The site to be bound poses a mixed chemical problem: exposed hydrophobic side chains lie beside polar groups and open backbone, so a binder has to cover the former without stranding the latter. The target is the AraC/XylS-type helix-turn-helix domain of the urease operon transcriptional activator from Escherichia coli, and the binder is an antibody Fv. None of these designs has been made or tested; all structures and outcomes are computed.

Target sequence: QAITHLITQEPQKKWHLDDVAKALFTTPSTLRRHLNREGVSFRQLLLDVRMGMALNYLTFSNYSVFQISHRCGFGSNAYFCDVFKRKYNMTPSQFRLQ

Starting design: VH: QVQLQESGPGLVKPSETLSLTCTVSGFSVNDFSVHWVRQAPGKGLEWLGVINPKGKTTYNTPFTSRLTISVDTSKNQFSLKLSSVTAADTAVYYCARPRRLAFEHWGQGTLVTVSS VL: EIVLTQSPDFQSVTPKEKVTITCRASQSVFNFVHWYQQKPDQSPKLLIKHASILASGIPSRFSGSGSGTDFTLTINSLEAEDAATYYCQQSFYSPWTFGQGTKLEIK

A model of the two together, with the target as the first chain:
């Protein structure tokens, strides 16, 4: 939860494990052990956090899909839509229209 | 309006295959995922798996070797097969369709008893 | 897999009182927790979606709150018809998982 909070404050930042460890006043080794215990890589955790933010914006905001991808740090609208479709088998626009 | 209805035999013998059908109406099987959930008598809800509109399935880990979920688009039907059943598989079986990732629509459920 | 732990497992409640049921996730599921009501011999019924959005046709005495790991279902003034078992469920991670349930009875 602390990692989620940290990333959501600056979602567009190019986060690395070391940056998160520094911000949480711990070591990369300690943080990696915690992630390994939970069975998740840092890269996957970062993607999950960004997707959780995106789903929240799709549900509770009127931001366009383009604005959501940018605000959540996906890098491009095309990449966001591809990742979203692979996870939910629909586009962000289709999800919102449900 | 969206409807889902489960059907199948109420009694299945141990070691045999439990086979259920979910007949749907009010939506296209090509547009929505359908999930299967079961509930043993007096117990909680257990998610079994999902089939997406393209026919791709994901199963809960304990069921990966025994569970098959499929769709027949011409009949607006989803099917569940669970092989090698035991008494532990006695449950009410539901099909359910989510909307924005929440189960808005459930079938009525069908009880399957596994007994000799 | 995400474990959802509900509290309490069972509660006997006087009509008109406020009821609070909690659901704790083993890791963040953001706002993707949903609450269902189930009466004996019936299918589950969606009450609250996305932690806080009241489902269509659900009385306003029901409300939900929370995000991340801690979620609450509140029934502001309990009515006799609210005797049921309540489940939380998360849909952010596969496999989708349910809490163990909370049974409410009326005194």
């Amino acid at each position: 939860q602390a990692i989620t909070h940290l990333i959501t404050q600056e979602p567009q930042k190019k986060w690395h494990l070391d940056d998160v460890a520094k911000a949480l006043f711990t070591t990369p080794s300690t943080l990696r052990r915690h992630l390994n215990r939970e069975g998740v890589s840092f890269r996957q955790l970062l993607l999950d956090v960004r997707m959780g933010m995106a789903l929240n914006y799709l549900t509770f905001s009127n931001y366009s899909v383009f604005q959501i991808s940018h605000r959540c740090g996906f890098g491009s609208n095309a990449y966001f839509c591809d990742v979203f479709k692979r996870k939910y088998n629909m586009t962000p626009s289709q999800f919102r229209l449900q | 309006q969206v409807q889902l209805q489960e059907s199948g035999p109420g009694l299945v013998k141990p070691s045999e295959t439990l086979s259920l059908t979910c007949t749907v109406s009010g939506f296209s099987v090509n547009d929505f995922s359908v999930h299967w959930v079961r509930q043993a008598p007096g117990k909680g809800l257990e998610w079994l798996g999902v089939i997406n509109p393209k026919g791709k399935t994901t199963y809960n880990t304990p069921f990966t070797s025994r569970l098959t979920i499929s769709v027949d688009t011409s009949k607006n039907q989803f099917s569940l097969k669970l092989s090698s059943v035991t008494a532990a598989d006695t449950a009410v079986y539901y099909c359910a369709r989510p909307r924005r990732l929440a189960f808005e629509h459930w079938g009525q459920g069908t009880l399957v008893t596994v007994s000799s | 897999e995400i474990v959802l732990t509900q509290s309490p497992d069972f509660q006997s409640v006087t009509p008109k009182e406020k009821v609070t049921i909690t659901c704790r996730a083993s890791q963040s599921v953001f706002n993707f927790v949903h609450w269902y009501q189930q009466k004996p011999d019936q299918s589950p019924k969606l009450l609250i979606k996305h932690a806080s959005i009241l489902a269509s046709g659900i009385p306003s005495r029901f409300s939900g709150s929370g995000s991340g790991t801690d979620f609450t279902l509140t029934i502001n003034s309990l009515e006799a018809e609210d005797a049921a078992t309540y489940y939380c469920q998360q849909s952010f991670y596969s496999p989708w998982t349910f809490g163990q349930g909370t049974k409410l009875e009326i005194k």

Binder residues are marked HC (heavy chain) or LC (light chain), and unmarked residues are the target's. Numbering runs sequentially along each chain, following no antibody scheme. Each round starts from the best design so far.

Q: HC N52, in CDR-H2, rests against N89. What does HC N52→L do?

A: The modelled interface deteriorates sharply, and no reliable binding pose emerges. Leucine is similar in size but cannot hydrogen bond through its side chain, so this position probably needs a polar group.

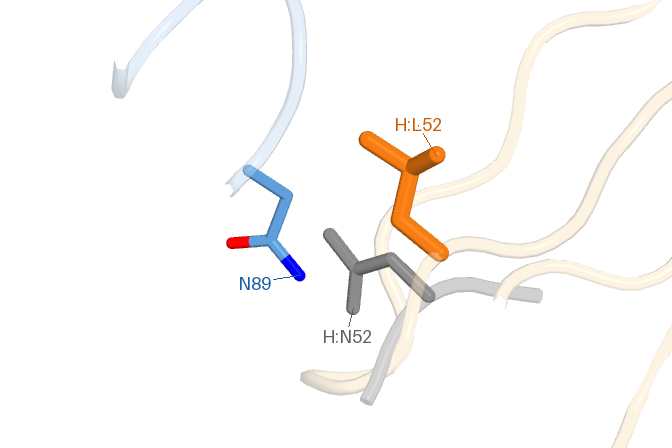
HC N52→L, with the old side chain gray, the new one orange and target N89 blue. Only one of the repeated predictions is pictured each time, with dashes for its possible hydrogen bonds; the text goes by what most predictions agree on, which may be fewer bonds.

Q: In CDR-H3, HC R100 hydrogen bonds to the backbone of F95, R96 and Q98, while HC L101 lies against L55, Y88 and F95. LC F32 touches L55. What comes of HC R100→W / HC L101→W / LC F32→Y?

A: The combination is predicted to be strongly deleterious. The binder cannot be placed with confidence. Added bulk may crowd the interface, but no replacement can be singled out.

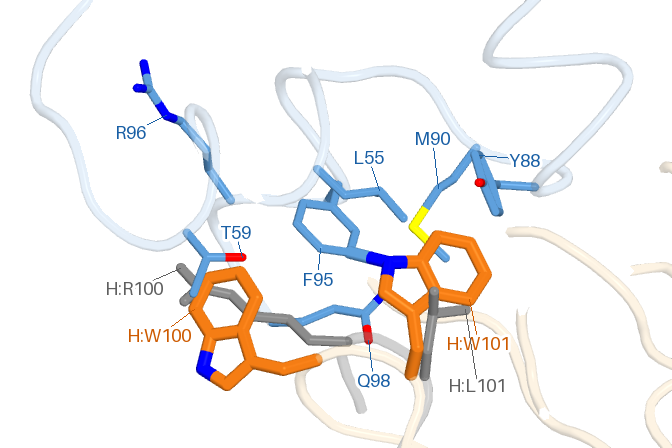
HC R100→W / HC L101→W among L55, Y88, F95, R96 and Q98.

Q: LC N31, in CDR-L1, only grazes N56 and F60. How does LC N31→F fare?

A: It is predicted to be neutral and is not kept. The ring packs against both residues, but LC F30 loses T4 and V49, and LC F92 loses D48, which may cancel the gain.

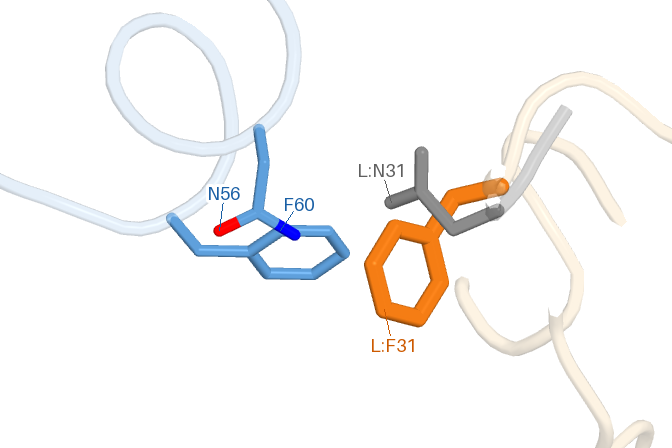
LC N31→F beside N56 and F60.

Q: HC P53 skims N89, HC R100 holds the target's backbone, and LC N31 brushes N56 and F60. What about HC P53→Y / HC R100→Q / LC N31→H?

A: The modelled interface holds level, and the set is dropped. Tyrosine finds no lasting contact, glutamine preserves the backbone hydrogen bonds, and histidine lies against L55, N56, T59 and F60, hydrogen bonding to T59. Those backbone bonds apparently need no positive charge.

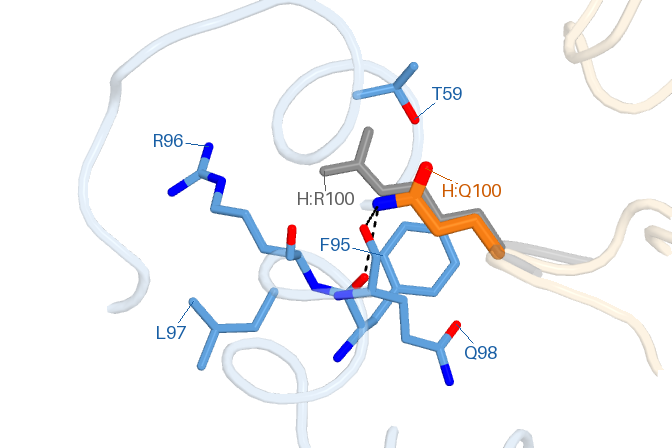
HC R100→Q with T59, F95, R96 and Q98.

Q: HC P53 scarcely reaches N89. What follows from HC P53→Q?

A: The modelled interface improves, and the replacement is carried forward. Glutamine only brushes Y88, N89 and M90, so the contacts do not explain the gain.

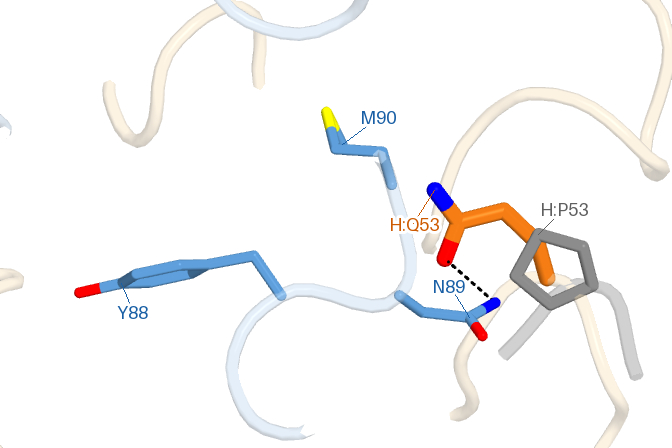
HC P53→Q near Y88, N89 and M90.

Q: HC R100 packs against F95 and R96 and bonds to their backbone and that of Q98. What does HC R100→K do?

A: It is predicted to be beneficial and is kept. Lysine retains that packing and hydrogen bonds with R96 and, through its own backbone, Q98. It also reaches T59, while HC K56 gains a hydrogen bond to N89. The slimmer side chain may fit well enough to outweigh the bonds it gives up.

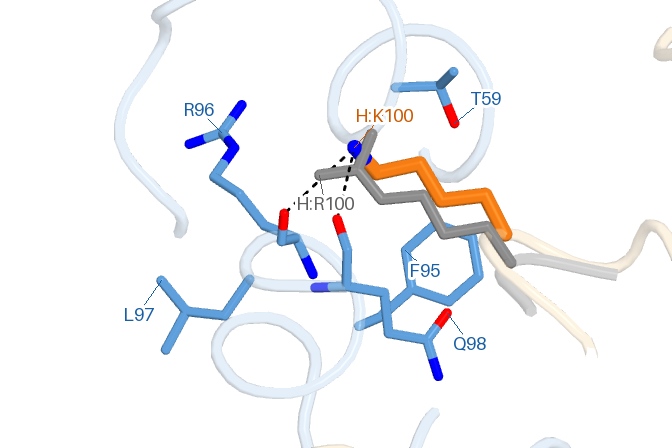
HC R100→K with T59, F95, R96 and Q98.

Q: HC N52 now bonds to the backbone of N89, HC K100 meets T59, F95, R96 and Q98, and HC L101 covers L55, Y88 and F95. How does HC N52→Y / HC K100→H / HC L101→W fare?

A: The set is predicted to be neutral and is left behind. Tyrosine rests on N89, histidine bonds to the backbone of F95 and R96, and tryptophan keeps leucine's partners. That hydrophobic patch seems to have room for a larger side chain, at least in this combination.

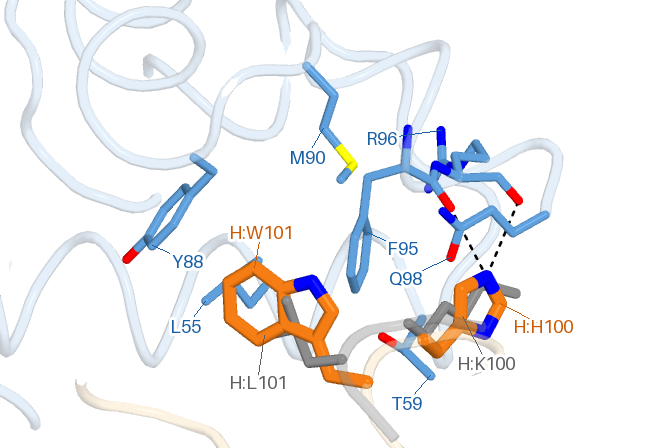
HC K100→H / HC L101→W among L55, T59, Y88, F95 and R96.

Q: LC I53, in CDR-L2, leans on F60. What happens with LC I53→L?

A: The modelled interface is about as good as before, and isoleucine stays. Leucine also meets F60, although LC H50 loses touch with it. Either aliphatic shape appears to suit this ring.

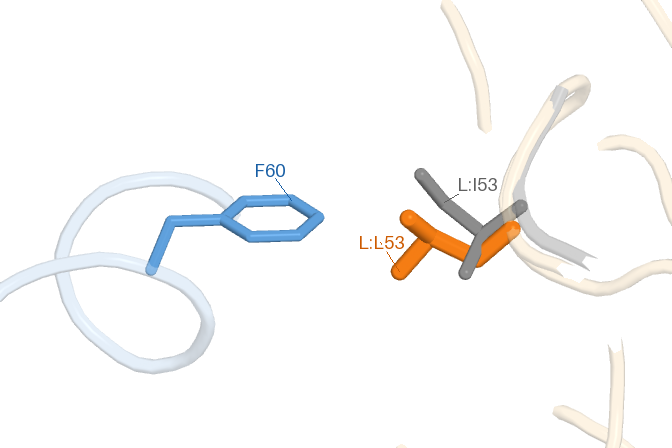
LC I53→L beside F60.

Q: HC N52 hydrogen bonds to N89 and LC N31 to N56, while LC F32 covers G52 and L55. What comes of HC N52→D / LC N31→R / LC F32→M?

A: The modelled interface improves slightly, and all three join the best design so far. Aspartate hardly reaches N89, arginine lies along N56 and F60, and methionine keeps L55. Nearby, HC K54 gains N89, LC F30 gains G52, and LC H50 gains T59. Flexible side chains may let their neighbors settle, though the credit cannot be divided.

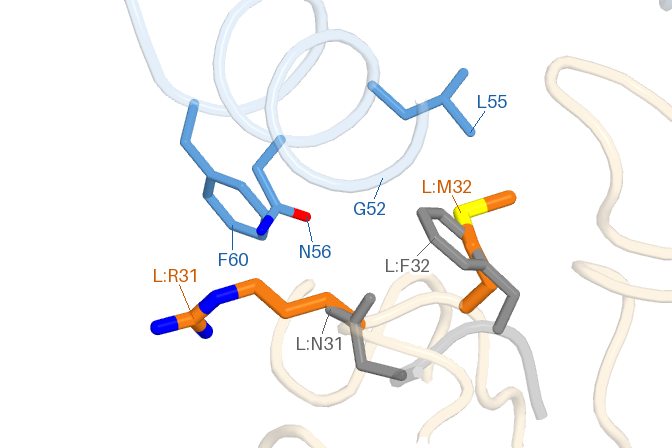
LC N31→R / LC F32→M with G52, L55, N56 and F60.

Q: HC Q53 brushes Y88, N89 and M90, HC A102 has no stable target contact, and LC F30 covers T4, V49 and G52. What about HC Q53→T / HC A102→S / LC F30→Y?

A: Together they are predicted to be neutral, and none is kept. Threonine hydrogen bonds to N89, serine finds no steady partner, and tyrosine holds V49 and G52 but loses T4. Gains and losses plausibly balance.

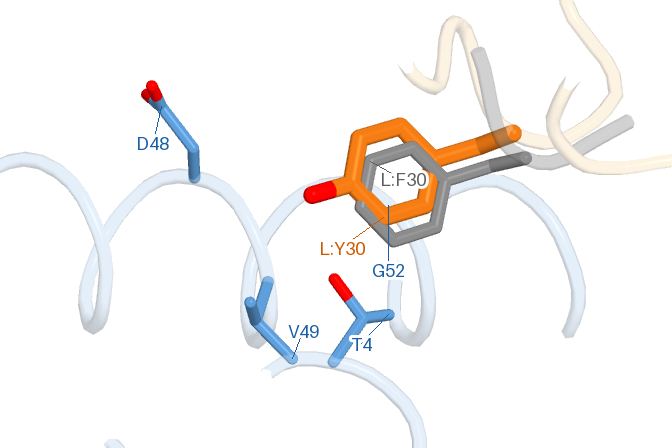
LC F30→Y with T4, D48, V49 and G52.

Q: With LC F30 still on T4, V49 and G52, what does LC F30→Y do alone?

A: The modelled interface neither improves nor deteriorates, so phenylalanine remains. Tyrosine again keeps V49 and G52 without T4, suggesting that the ring does the work and the hydroxyl adds little.

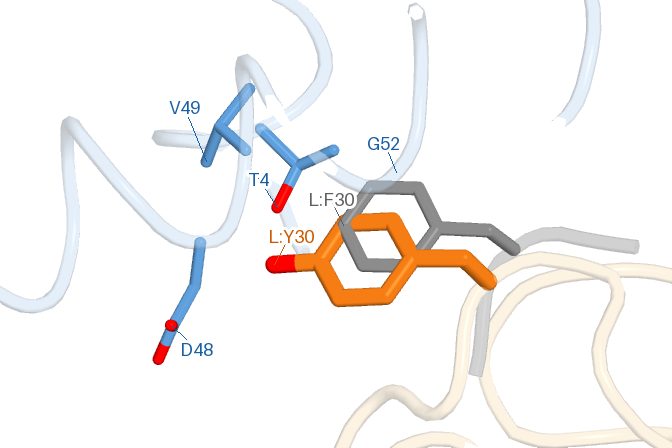
LC F30→Y beside T4, D48, V49 and G52.

Q: HC Q53 hovers near N89, LC F30 spans T4, V49 and G52, and LC M32 touches L55. How does HC Q53→L / LC F30→L / LC M32→F fare?

A: The modelled interface deteriorates greatly. HC L53 packs against N89 and LC F32 against L55, but LC L30 reaches only G52, and LC F92 loses D48. Removing the ring over V49 is a plausible cause, although this round does not isolate it.

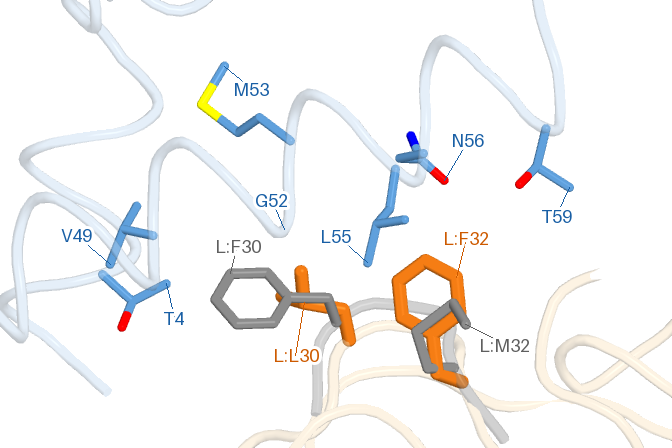
LC F30→L / LC M32→F with T4, V49, G52 and L55.

Q: HC R99 lies against Q98 and hydrogen bonds to its backbone. What follows from HC R99→S?

A: The replacement is predicted to be neutral and is not adopted. Serine makes only glancing contact with Q98, so arginine's hold there probably contributes little.

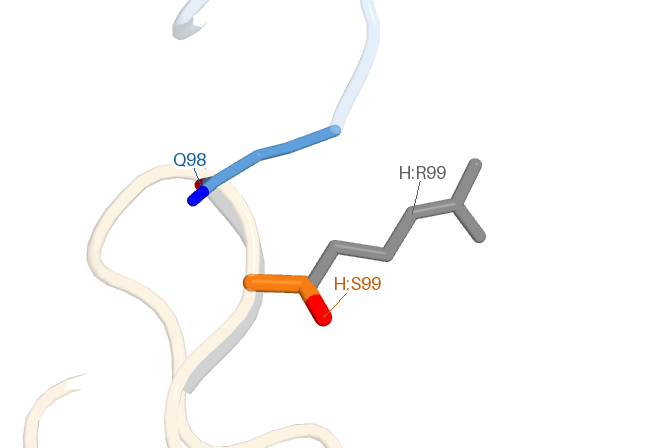
HC R99→S beside Q98.

Q: What does HC R99→N do at the same contact with Q98?

A: The modelled interface again holds level, and arginine stays. Asparagine touches Q98 without the hydrogen bond, and LC Y93 loses its bond to D48. Neither length nor charge seems essential here.

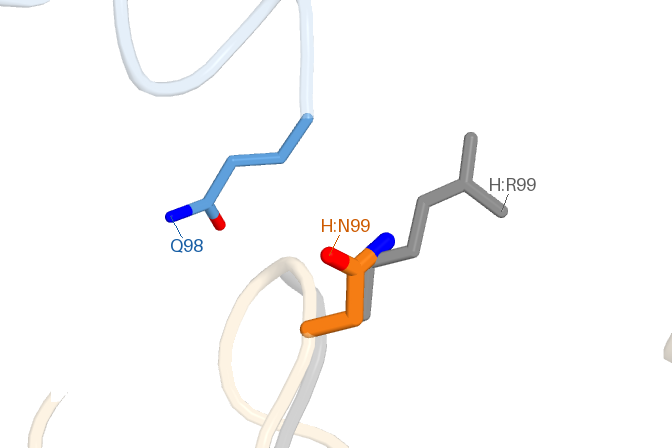
HC R99→N beside Q98.

Q: LC H50 sits against T59 and F60. What happens with LC H50→S?

A: The predicted effect is neutral, leaving histidine in place. Serine keeps F60 and gives up T59, which suggests that the latter contact is dispensable.

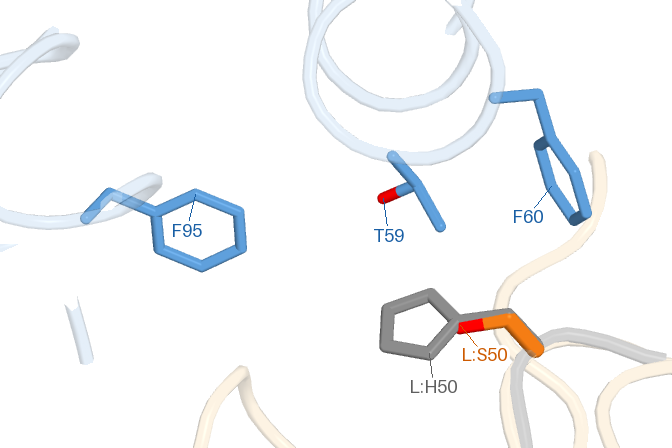
LC H50→S with T59, F60 and F95.

Q: LC R31 stretches along N56 and F60. What about LC R31→S?

A: This too is predicted to be neutral, and arginine is retained. Serine hydrogen bonds to N56, while LC H50 parts from F60 and LC Y93 from D48. The new bond may offset the lost contacts.

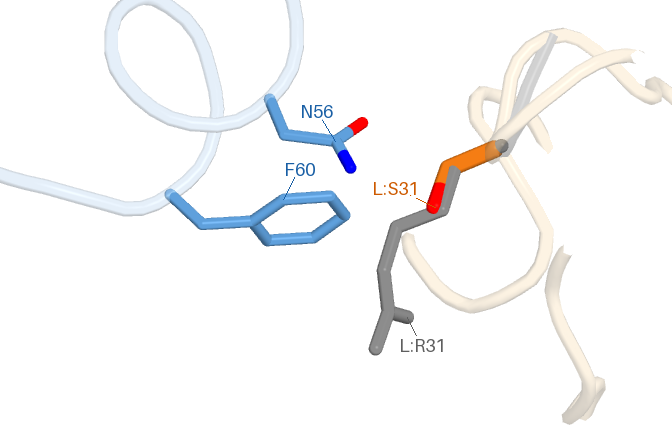
LC R31→S beside N56 and F60.

Q: HC K100 packs against F95, R96 and Q98, with hydrogen bonds to the latter two. What does HC K100→W do?

A: It is predicted to be strongly deleterious. Tryptophan bonds to the backbone of F95 and Q98 and still lies against Q98, but loses the packing on F95 and R96 and the bond to R96. LC Y93 also loses its bond to D48. The large, rigid ring probably cannot settle where lysine does, which may also help explain the second round.

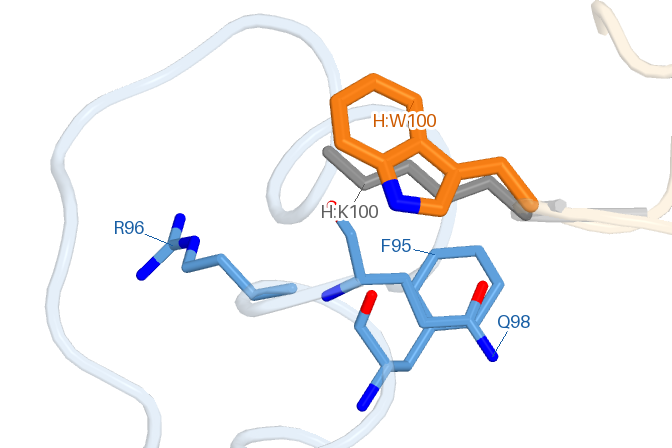
HC K100→W with F95, R96 and Q98.

The best design overall carries HC N52→D / HC P53→Q / HC R100→K / LC N31→R / LC F32→M. Its interface is modelled with confidence and is predicted to be far better than the starting one.

Final design: VH: QVQLQESGPGLVKPSETLSLTCTVSGFSVNDFSVHWVRQAPGKGLEWLGVIDQKGKTTYNTPFTSRLTISVDTSKNQFSLKLSSVTAADTAVYYCARPRKLAFEHWGQGTLVTVSS VL: EIVLTQSPDFQSVTPKEKVTITCRASQSVFRMVHWYQQKPDQSPKLLIKHASILASGIPSRFSGSGSGTDFTLTINSLEAEDAATYYCQQSFYSPWTFGQGTKLEIK

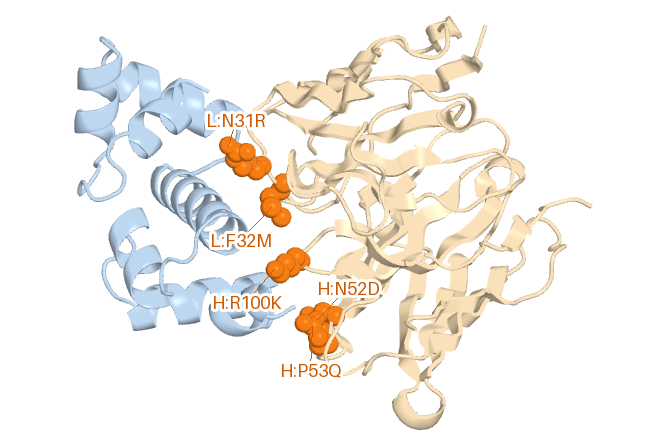
The final complex, with the target pale blue, the binder pale orange and side chains that differ from the start as orange spheres.

The predictions favor hydrophobic cover across the target's helices: an aromatic ring at LC 30 over V49 and G52, LC M32 and LC F92 on L55, HC L101 on Y88 and F95, and an aliphatic side chain at LC 53 on F60. At HC 100 they favor a slender hydrogen bond donor, with lysine the best of those tried, to lie along F95, R96 and Q98. Near N89, they favor a polar group at HC 52 and glutamine over proline at HC 53. HC 99, LC 31 and LC 50 tolerate quite different side chains.

The replacements to avoid are leucine at HC 52, tryptophan at HC 100 and, less certainly, leucine at LC 30. An added contact is no promise of stronger predicted binding, since it often comes with losses elsewhere.